The target is a DUF6455 domain-containing protein from Pseudooceanicola, possibly a single domain of it.

Target sequence: MRTLGDTNTHVFLLKRMARATGADLSPMEEAAWSAAVTRCRSCACPGLCEAKLETAERTGDGMSEAPGFCENRDLLRSLRP

Starting nanobody, numbered sequentially along the chain: QVQLQESGGGLVQAGGSLRLSCAASGRTSSISEMGWYRQAPGKERELVATIFTTGSPFYADSVRGRFTIARDNAKNTVYLQMNSLNPEDTAVYYCNAERDIKRRYQAINYWGQGTQVTVSS

Predicted starting complex, target first:
């Protein structure tokens, strides 16, 4: 069983990804929040996630949707206006 | 731009309770989320709890069930009720506020100066 990533790191990565993709996290209930963070902590490639976010943030281009490896991709799509 | 003022820290015996407060001032209308982080000596700062303006909370596993975060939007103030405290909760607690800059896909995070919480056995 793989050790989950650091909670603090992944809360920030999740929020950054929501911001980059235009998703609004504020409607999520506590249980959905906790599940989304746990999915993010299970990610095999947090470094690649961070690199893509840095590019989106630096260029100001954002992302049309989360990368395919993101376990929260479907959730984030559902939270877009 | 946004200033955060924590209060409510102190010394308490194990099993006791404390309530932290954090008042935001300045350009508070753009704050989307507030929360609490803590840092014990020799350790990295860690998330304790966060809350959106809609009142949706998130808790670190180590505090879930013992701590409750609440927000008073009219006062731009967030509270952390800490129950069943144990010595491992000893840390400096920092208030955090996040302001989204949606056009730039970025956020600005603001931090308070910290308030000491010490739990004796």
């Amino acid at each position: 069983m793989r050790t989950l990533g650091d909670t603090n790191t992944h809360v920030f990565l999740l929020k950054r990804m929501a911001r980059a993709t235009g998703a609004d996290l504020s409607p999520m209930e506590e249980a959905a929040w906790s599940a989304a963070v746990t999915r993010c902590r299970s990610c095999a490639c947090p470094g690649l996630c961070e690199a893509k976010l840095e590019t989106a943030e630096r260029t100001g281009d954002g992302m049309s949707e989360a990368p395919g490896f993101c376990e929260n991709r479907d959730l984030l799509r559902s939270l877009r206006p | 731009q946004v200033q955060l003022q924590e209060s409510g820290g102190g010394l308490v015996q194990a099993g006791g309770s404390l309530r932290l407060s954090c008042a935001a001032s300045g350009r508070t209308s753009s704050i989307s989320e507030m929360g609490w982080y803590r840092q014990a000596p020799g350790k990295e700062r860690e998330l304790v709890a966060t809350i959106f303006t809609t009142g949706s909370p998130f808790y670190a596993d180590s505090v879930r069930g013992r701590f409750t975060i609440a927000r008073d939007n009219a006062k731009n103030t967030v509270y952390l009720q800490m129950n069943s405290l144990n010595p491992e909760d000893t840390a400096v607690y920092y208030c955090n506020a996040e302001r989204d800059i949606k056009r730039r896909y970025q956020a600005i995070n603001y931090w308070g100066q910290g308030t000491q919480v010490t739990v004796s056995s």

Structures and binding changes alike are computed, reflecting a model's rating of each variant's interface rather than measurement.

Problem: The nanobody's S56, in CDR2, hydrogen bonds to the backbone of target M28. In CDR3, Y105 lies against target A20, G60, D61 and G62, and A107 against target R19. What does S56V/Y105R/A107Q do?

Solution: Computed binding goes down, so the starting design remains the parent. V56 meets target E30 but lacks the backbone bond, and R105 only grazes the tyrosine's former patch. These losses may outweigh a new hydrogen bond from Q107 to target R19.

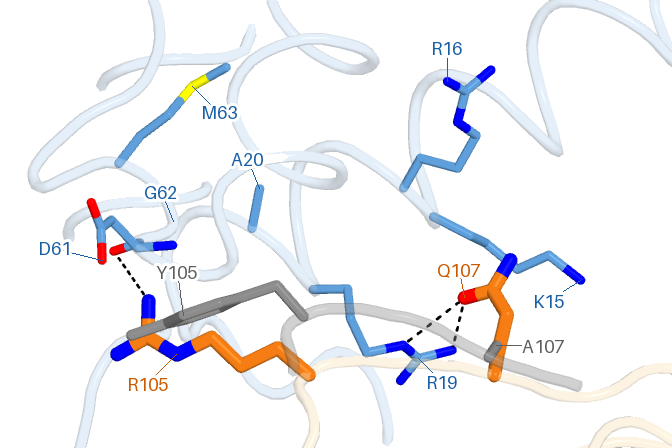
Y105R and A107Q near target R19, A20, D61 and G62, with old side chains gray, new ones orange and target residues blue. These views use one predicted model apiece and draw its polar contacts as dashes; a bond that most other predictions lack is treated as absent in the text.

Problem: Y59 in CDR2 rests against target E30. How does Y59F, which removes its hydroxyl, compare?

Solution: Predicted affinity is about the same, and the parent stays. F59 keeps the contact, suggesting that the hydroxyl adds little.

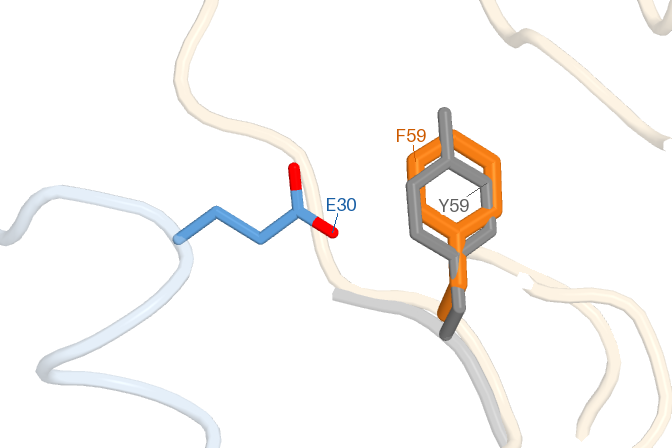
Y59F beside target E30.

Problem: A107 sets its methyl group against target R19. What happens with the longer side chain of A107M?

Solution: The mutant is strongly disfavored by the calculation and is dropped. The model cannot place it reliably. Methionine may crowd target R19, which forms salt bridges with the nanobody's E98 and D100.

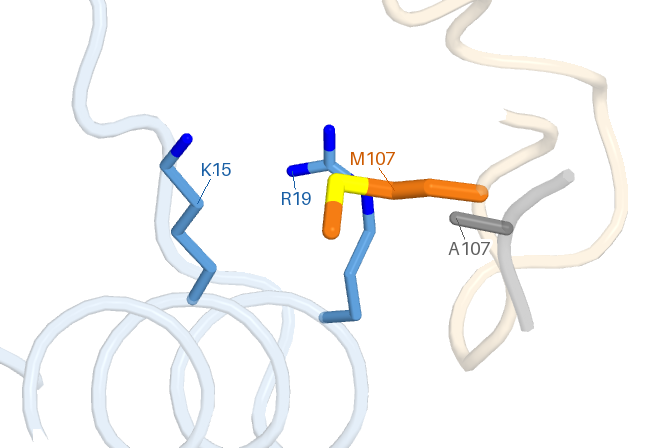
A107M with target K15 and R19.

Problem: Q106 in CDR3 hydrogen bonds to the backbone of target E57. What is the effect of Q106G?

Solution: Predicted affinity falls sharply, and no dependable binding arrangement emerges. Glycine probably gives up that bond while making the loop more flexible, so Q106 is kept.

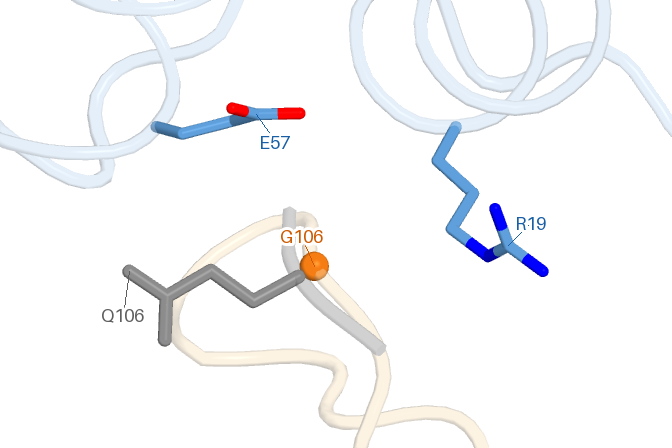
Q106G with target R19 and E57.

Problem: I101 in CDR3 has no consistent contact with the target. How does I101L fare?

Solution: Computed binding hardly moves, leaving the parent in place. Leucine makes no lasting contact either, as might be expected for a swap between similar side chains outside the interface.

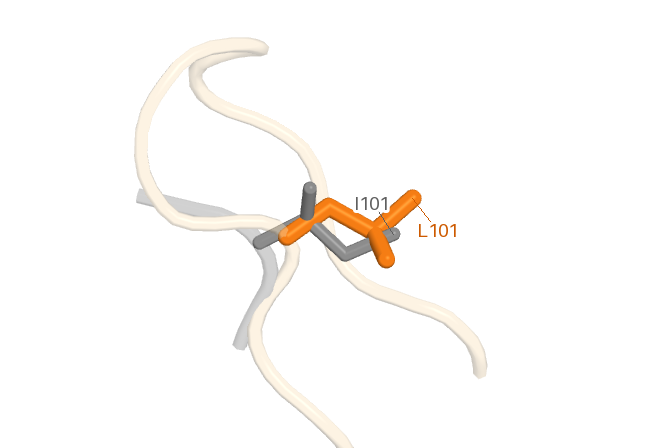
I101L, with no target residue close enough to be drawn.

Problem: S56 reaches the backbone of target M28 with a short polar side chain. What does the long, positively charged arginine of S56R do?

Solution: Predicted affinity rises, and this mutant becomes the parent. R56 hydrogen bonds to the backbones of target L25 and M28 and lies along M28, E29, E30 and W33. Its extra bond and wider reach beside acidic residues probably outweigh losses nearby, including the bond from the nanobody's T54 to target S26 and the contact of its F52 with target W33.

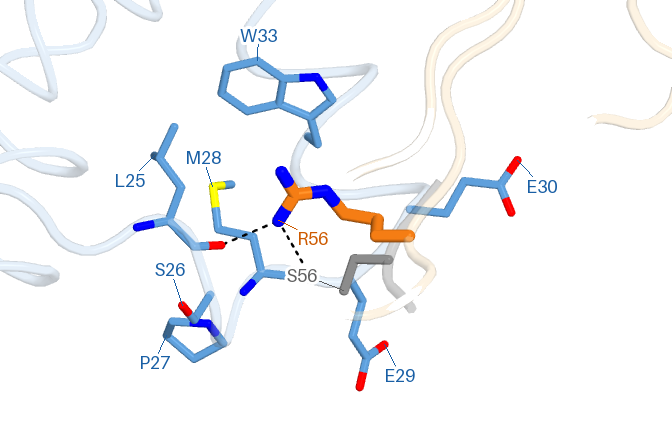
S56R with target L25, M28, E29, E30 and W33.

Problem: Next to the new arginine, P57 in CDR2 contacts target E30. How does P57A affect the complex?

Solution: It is predicted to destabilize the complex greatly, and the parent is retained. The mutant's placement is uncertain. Proline restricts the backbone and may, in this parent, hold CDR2 in a shape that suits R56.

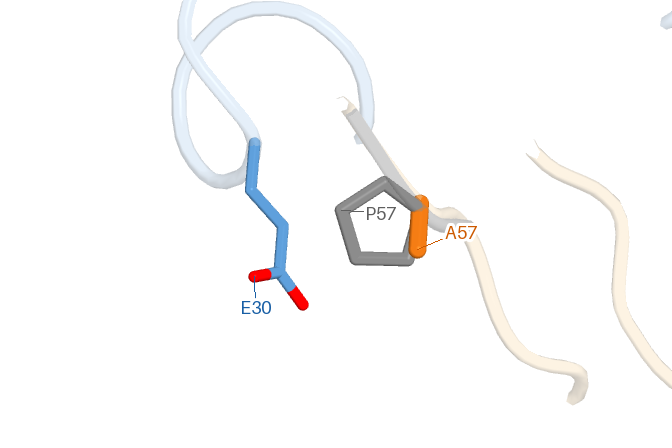
P57A near target E30, with the mutant laid onto the parent's pose.

Problem: R56 bonds to the backbones of target L25 and M28, P57 contacts target E30, and R104 in CDR3 brushes target E57. What comes of R56T/P57A/R104Y?

Solution: The mutant is superior by the score, and all three substitutions pass into the new parent. T56 hydrogen bonds to the backbones of target S26 and M28 and rests on W33. The nanobody's F52 regains target W33, and its T54 regains the bond to target S26. A57 and Y104 touch the target only lightly.

The compact threonine may let its neighbors settle back, though no substitution can be credited alone. P57A, so costly by itself beside R56, is tolerated here, showing how much an outcome can depend on the surrounding sequence.

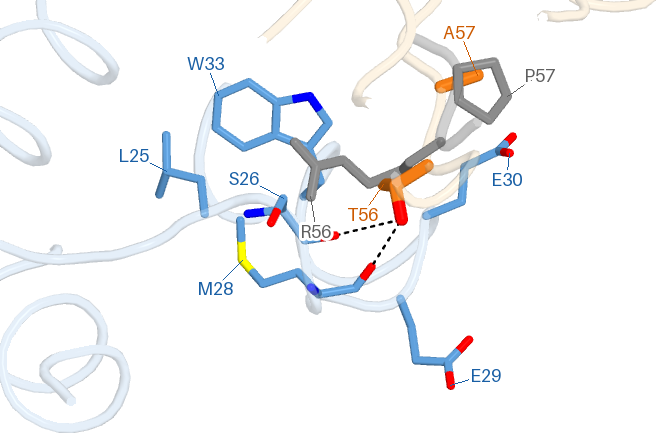
R56T and P57A with target S26, M28, E30 and W33.

Problem: In CDR3, Y105 covers target A20 and G60 to G62, while A107 and N109 just reach target R19 and F12, respectively. How does Y105I/A107W/N109V compare?

Solution: Computed binding goes down steeply, with no trustworthy model of the complex, and the parent stands. Losing the flat ring at 105 or adding bulk at 107 could be responsible, the latter echoing A107M.

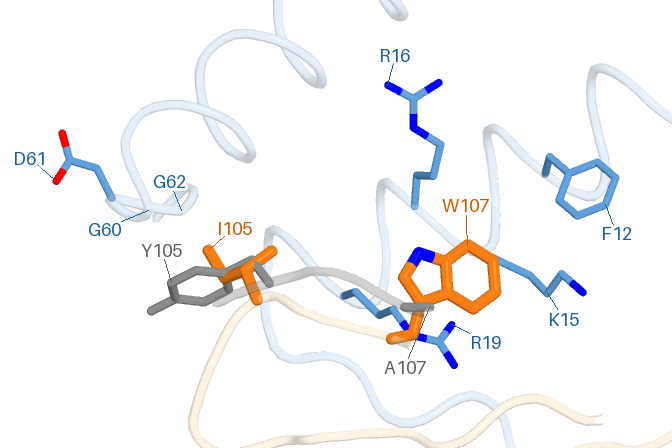
Y105I and A107W near target K15, R19 and G60 to G62.

Problem: K102 in CDR3 makes no regular contact with the target. What does K102R do?

Solution: The calculation is essentially indifferent, so lysine stays. Arginine preserves the charge and likewise finds no steady partner.

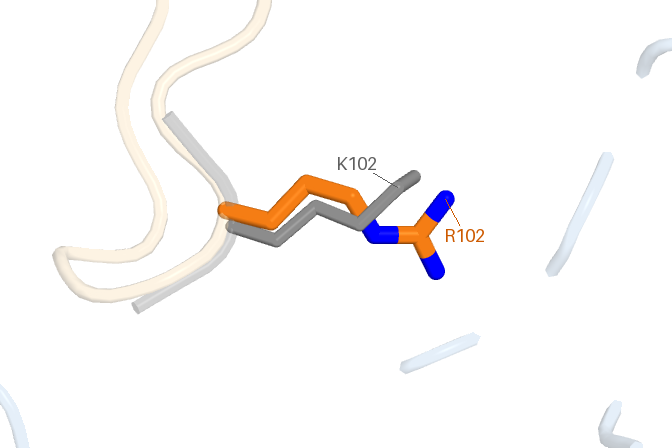
K102R, with no target residue near enough to be shown.

Problem: In CDR2, T54 bonds to the backbone of target S26, and T56 to those of S26 and M28. F58 nestles among target T7, V11, W33, S34 and V37. What follows from T54S/T56Y/F58L?

Solution: The mutant is far inferior by the score and is set aside. The nanobody shifts: S54 bonds to target W33, Y56 meets target V11 and W33, and L58 moves to target N8, V11 and F12. The backbone bonds and the phenylalanine's broad fit are lost together, and the new contacts apparently cannot replace them.

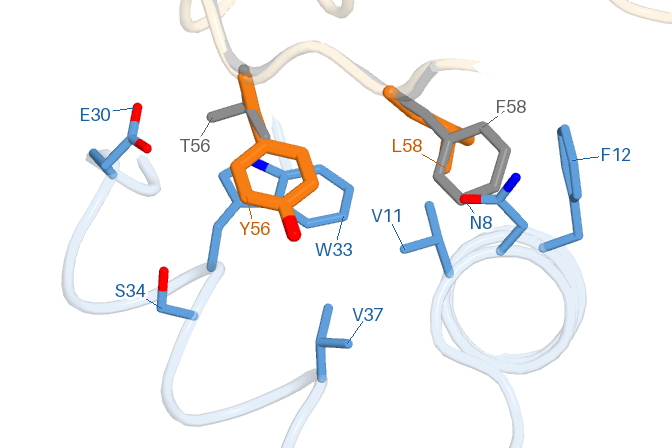
F58L and T56Y with target N8, V11, F12 and W33, the old binder laid onto the new pose.

Problem: Besides its two backbone bonds, T56 touches the ring of target W33. What happens with the hydrophobic substitution T56L?

Solution: Predicted affinity falls a long way, so T56 remains. Leucine contacts target S26, M28, E30 and W33 but makes neither hydrogen bond. Serine, arginine and threonine all bond to this loop's backbone, which suggests that packing alone is insufficient here.

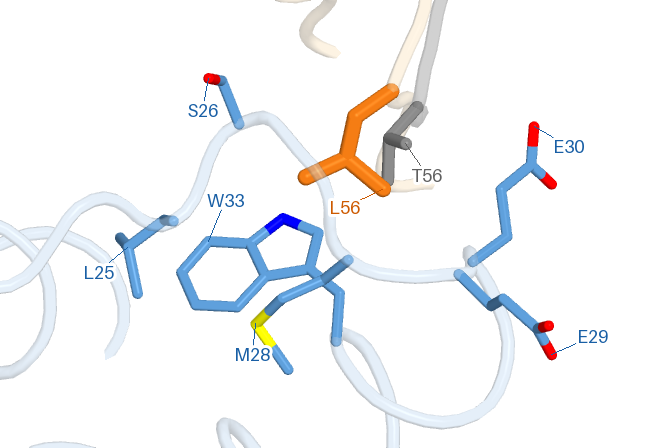
T56L with target S26, M28, E30 and W33.

Problem: The nanobody's E33, in CDR1, forms a salt bridge with target K15. What is the effect of E33Q?

Solution: The calculation heavily disfavors it and cannot settle on a bound position, so the parent is unchanged. Glutamine is nearly the same size as glutamate but neutral, pointing to the negative charge as the important feature.

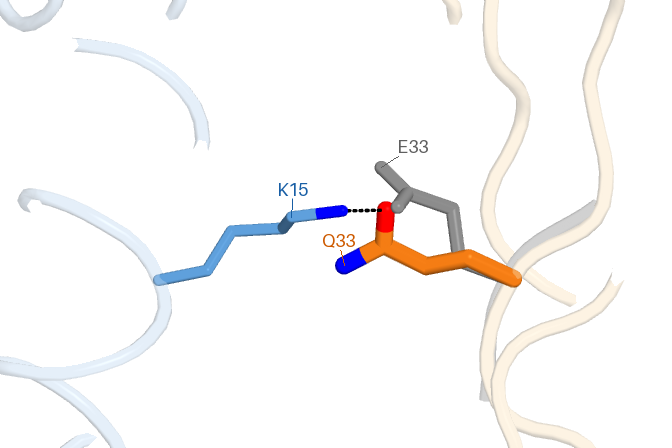
E33Q beside target K15.

Problem: T56 bonds to the backbones of target S26 and M28, Y105 lies on target A20 and G60 to G62, and Q106 bonds to the backbone of target E57. How does T56R/Y105F/Q106G fare?

Solution: Computed binding drops markedly, the docking becomes unreliable, and the parent is kept. Two earlier liabilities recur: glycine at 106, and arginine at 56 paired with alanine at 57. Either might suffice, so little can be inferred about Y105F.

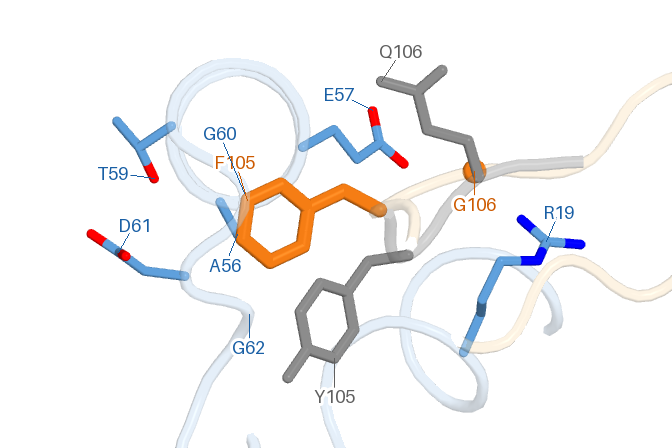
Y105F and Q106G near target R19, E57 and G60 to G62, with the mutant laid onto the parent's pose.

Problem: F58 sits against target V11, W33, V37 and their neighbors. In CDR3, E98 forms salt bridges with target K15 and R19, and A107 skims R19. What does F58V/E98D/A107E do?

Solution: These substitutions are predicted to destabilize the complex severely and are not kept. With no credible structure to inspect, the cause is uncertain. Valine may underfill the phenylalanine's site, aspartate may fall short of its partners, and glutamate may crowd position 107.

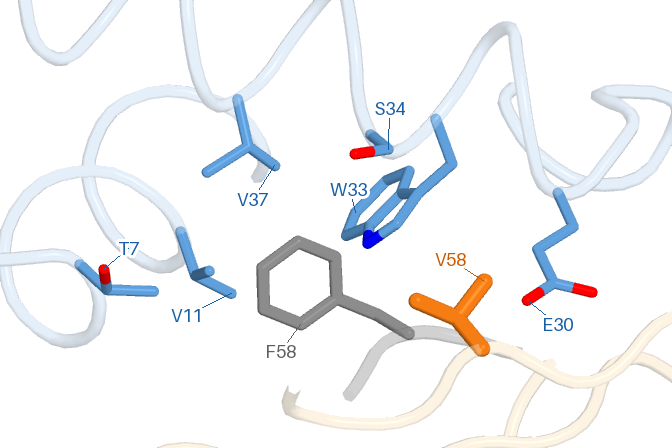
F58V with target T7, V11, W33, S34 and V37.

Problem: F58 contacts the target around V11 and W33, Y105 around A20 and G60 to G62, and Q106 at the backbone of E57. How does F58I/Y105F/Q106E compare?

Solution: By the score it is much inferior to the parent, which stays, and its binding mode is unresolved. Isoleucine lacks the broad ring at 58, while E106 could be repelled by target E57. The missing hydroxyl at 105 may also contribute.

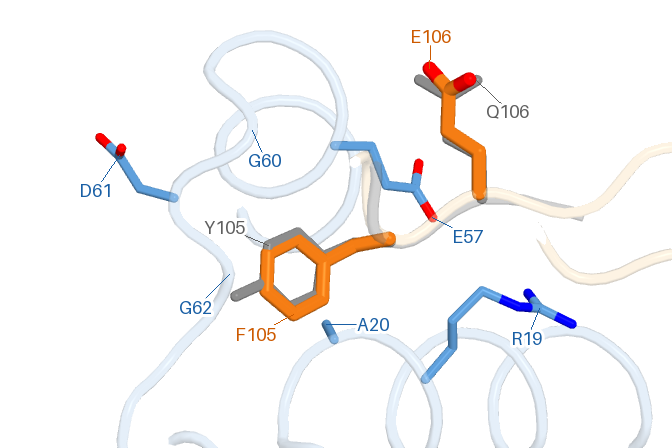
Y105F and Q106E with target R19, A20, E57 and G60 to G62.

Problem: The nanobody's A57 lightly touches target E30 and W33, its A107 target R19, and its N109 target F12. What happens when A57Y/A107Y/N109W puts aromatic rings at all three?

Solution: Predicted affinity falls substantially, and the model finds no convincing fit. Light contact need not mean spare room, and any of these rings might obstruct the interface.

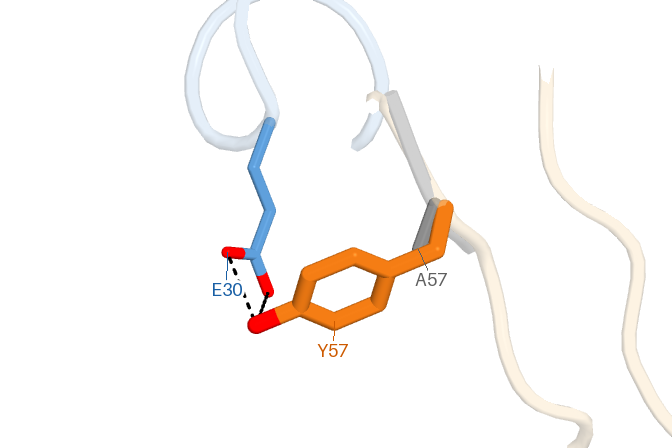
A57Y beside target E30.

The best design overall carries S56T/P57A/R104Y relative to the start. Its computed binding is far better, and its interface is predicted with confidence.

Final sequence: QVQLQESGGGLVQAGGSLRLSCAASGRTSSISEMGWYRQAPGKERELVATIFTTGTAFYADSVRGRFTIARDNAKNTVYLQMNSLNPEDTAVYYCNAERDIKRYYQAINYWGQGTQVTVSS

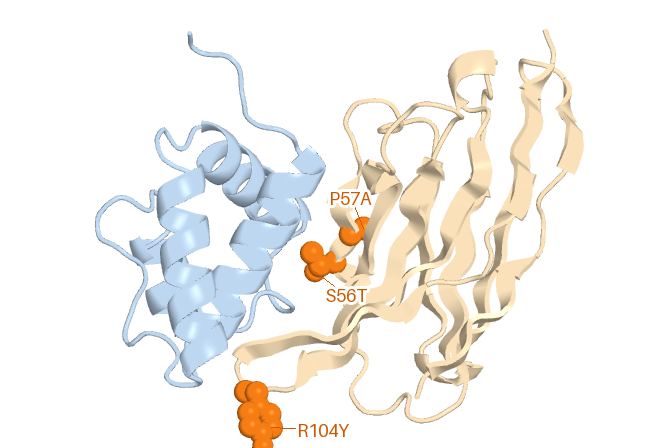
The final complex, with the target pale blue, the nanobody pale orange and side chains that differ from the start as orange spheres.

Against this target, the predictions favor acidic side chains facing its basic residues. The nanobody's E33 and E98 pair with target K15, its E98 and D100 with target R19, and its framework D61 with target R41. Of these, only E33 is tested alone, and it appears to need its charge.

The target's loop from L25 to M28 favors hydrogen-bonding partners, supplied by the nanobody's T54 and T56. The nonpolar surface around target V11, F12, L25, W33 and V37 is covered by the nanobody's Y37, L47, F52 and F58. In CDR3, the favored arrangement has Q106 bonding to the backbone of target E57 and Y105 lying over target A20 and G60 to G62. The case for rings at 58 and 105 rests on their contacts and on mutants with several substitutions.

The predictions argue against a purely hydrophobic side chain at nanobody position 56, arginine there alongside A57, glycine at 106 and bulk at 107. Conservative substitutions at 59, 101 and 102 make little computed difference.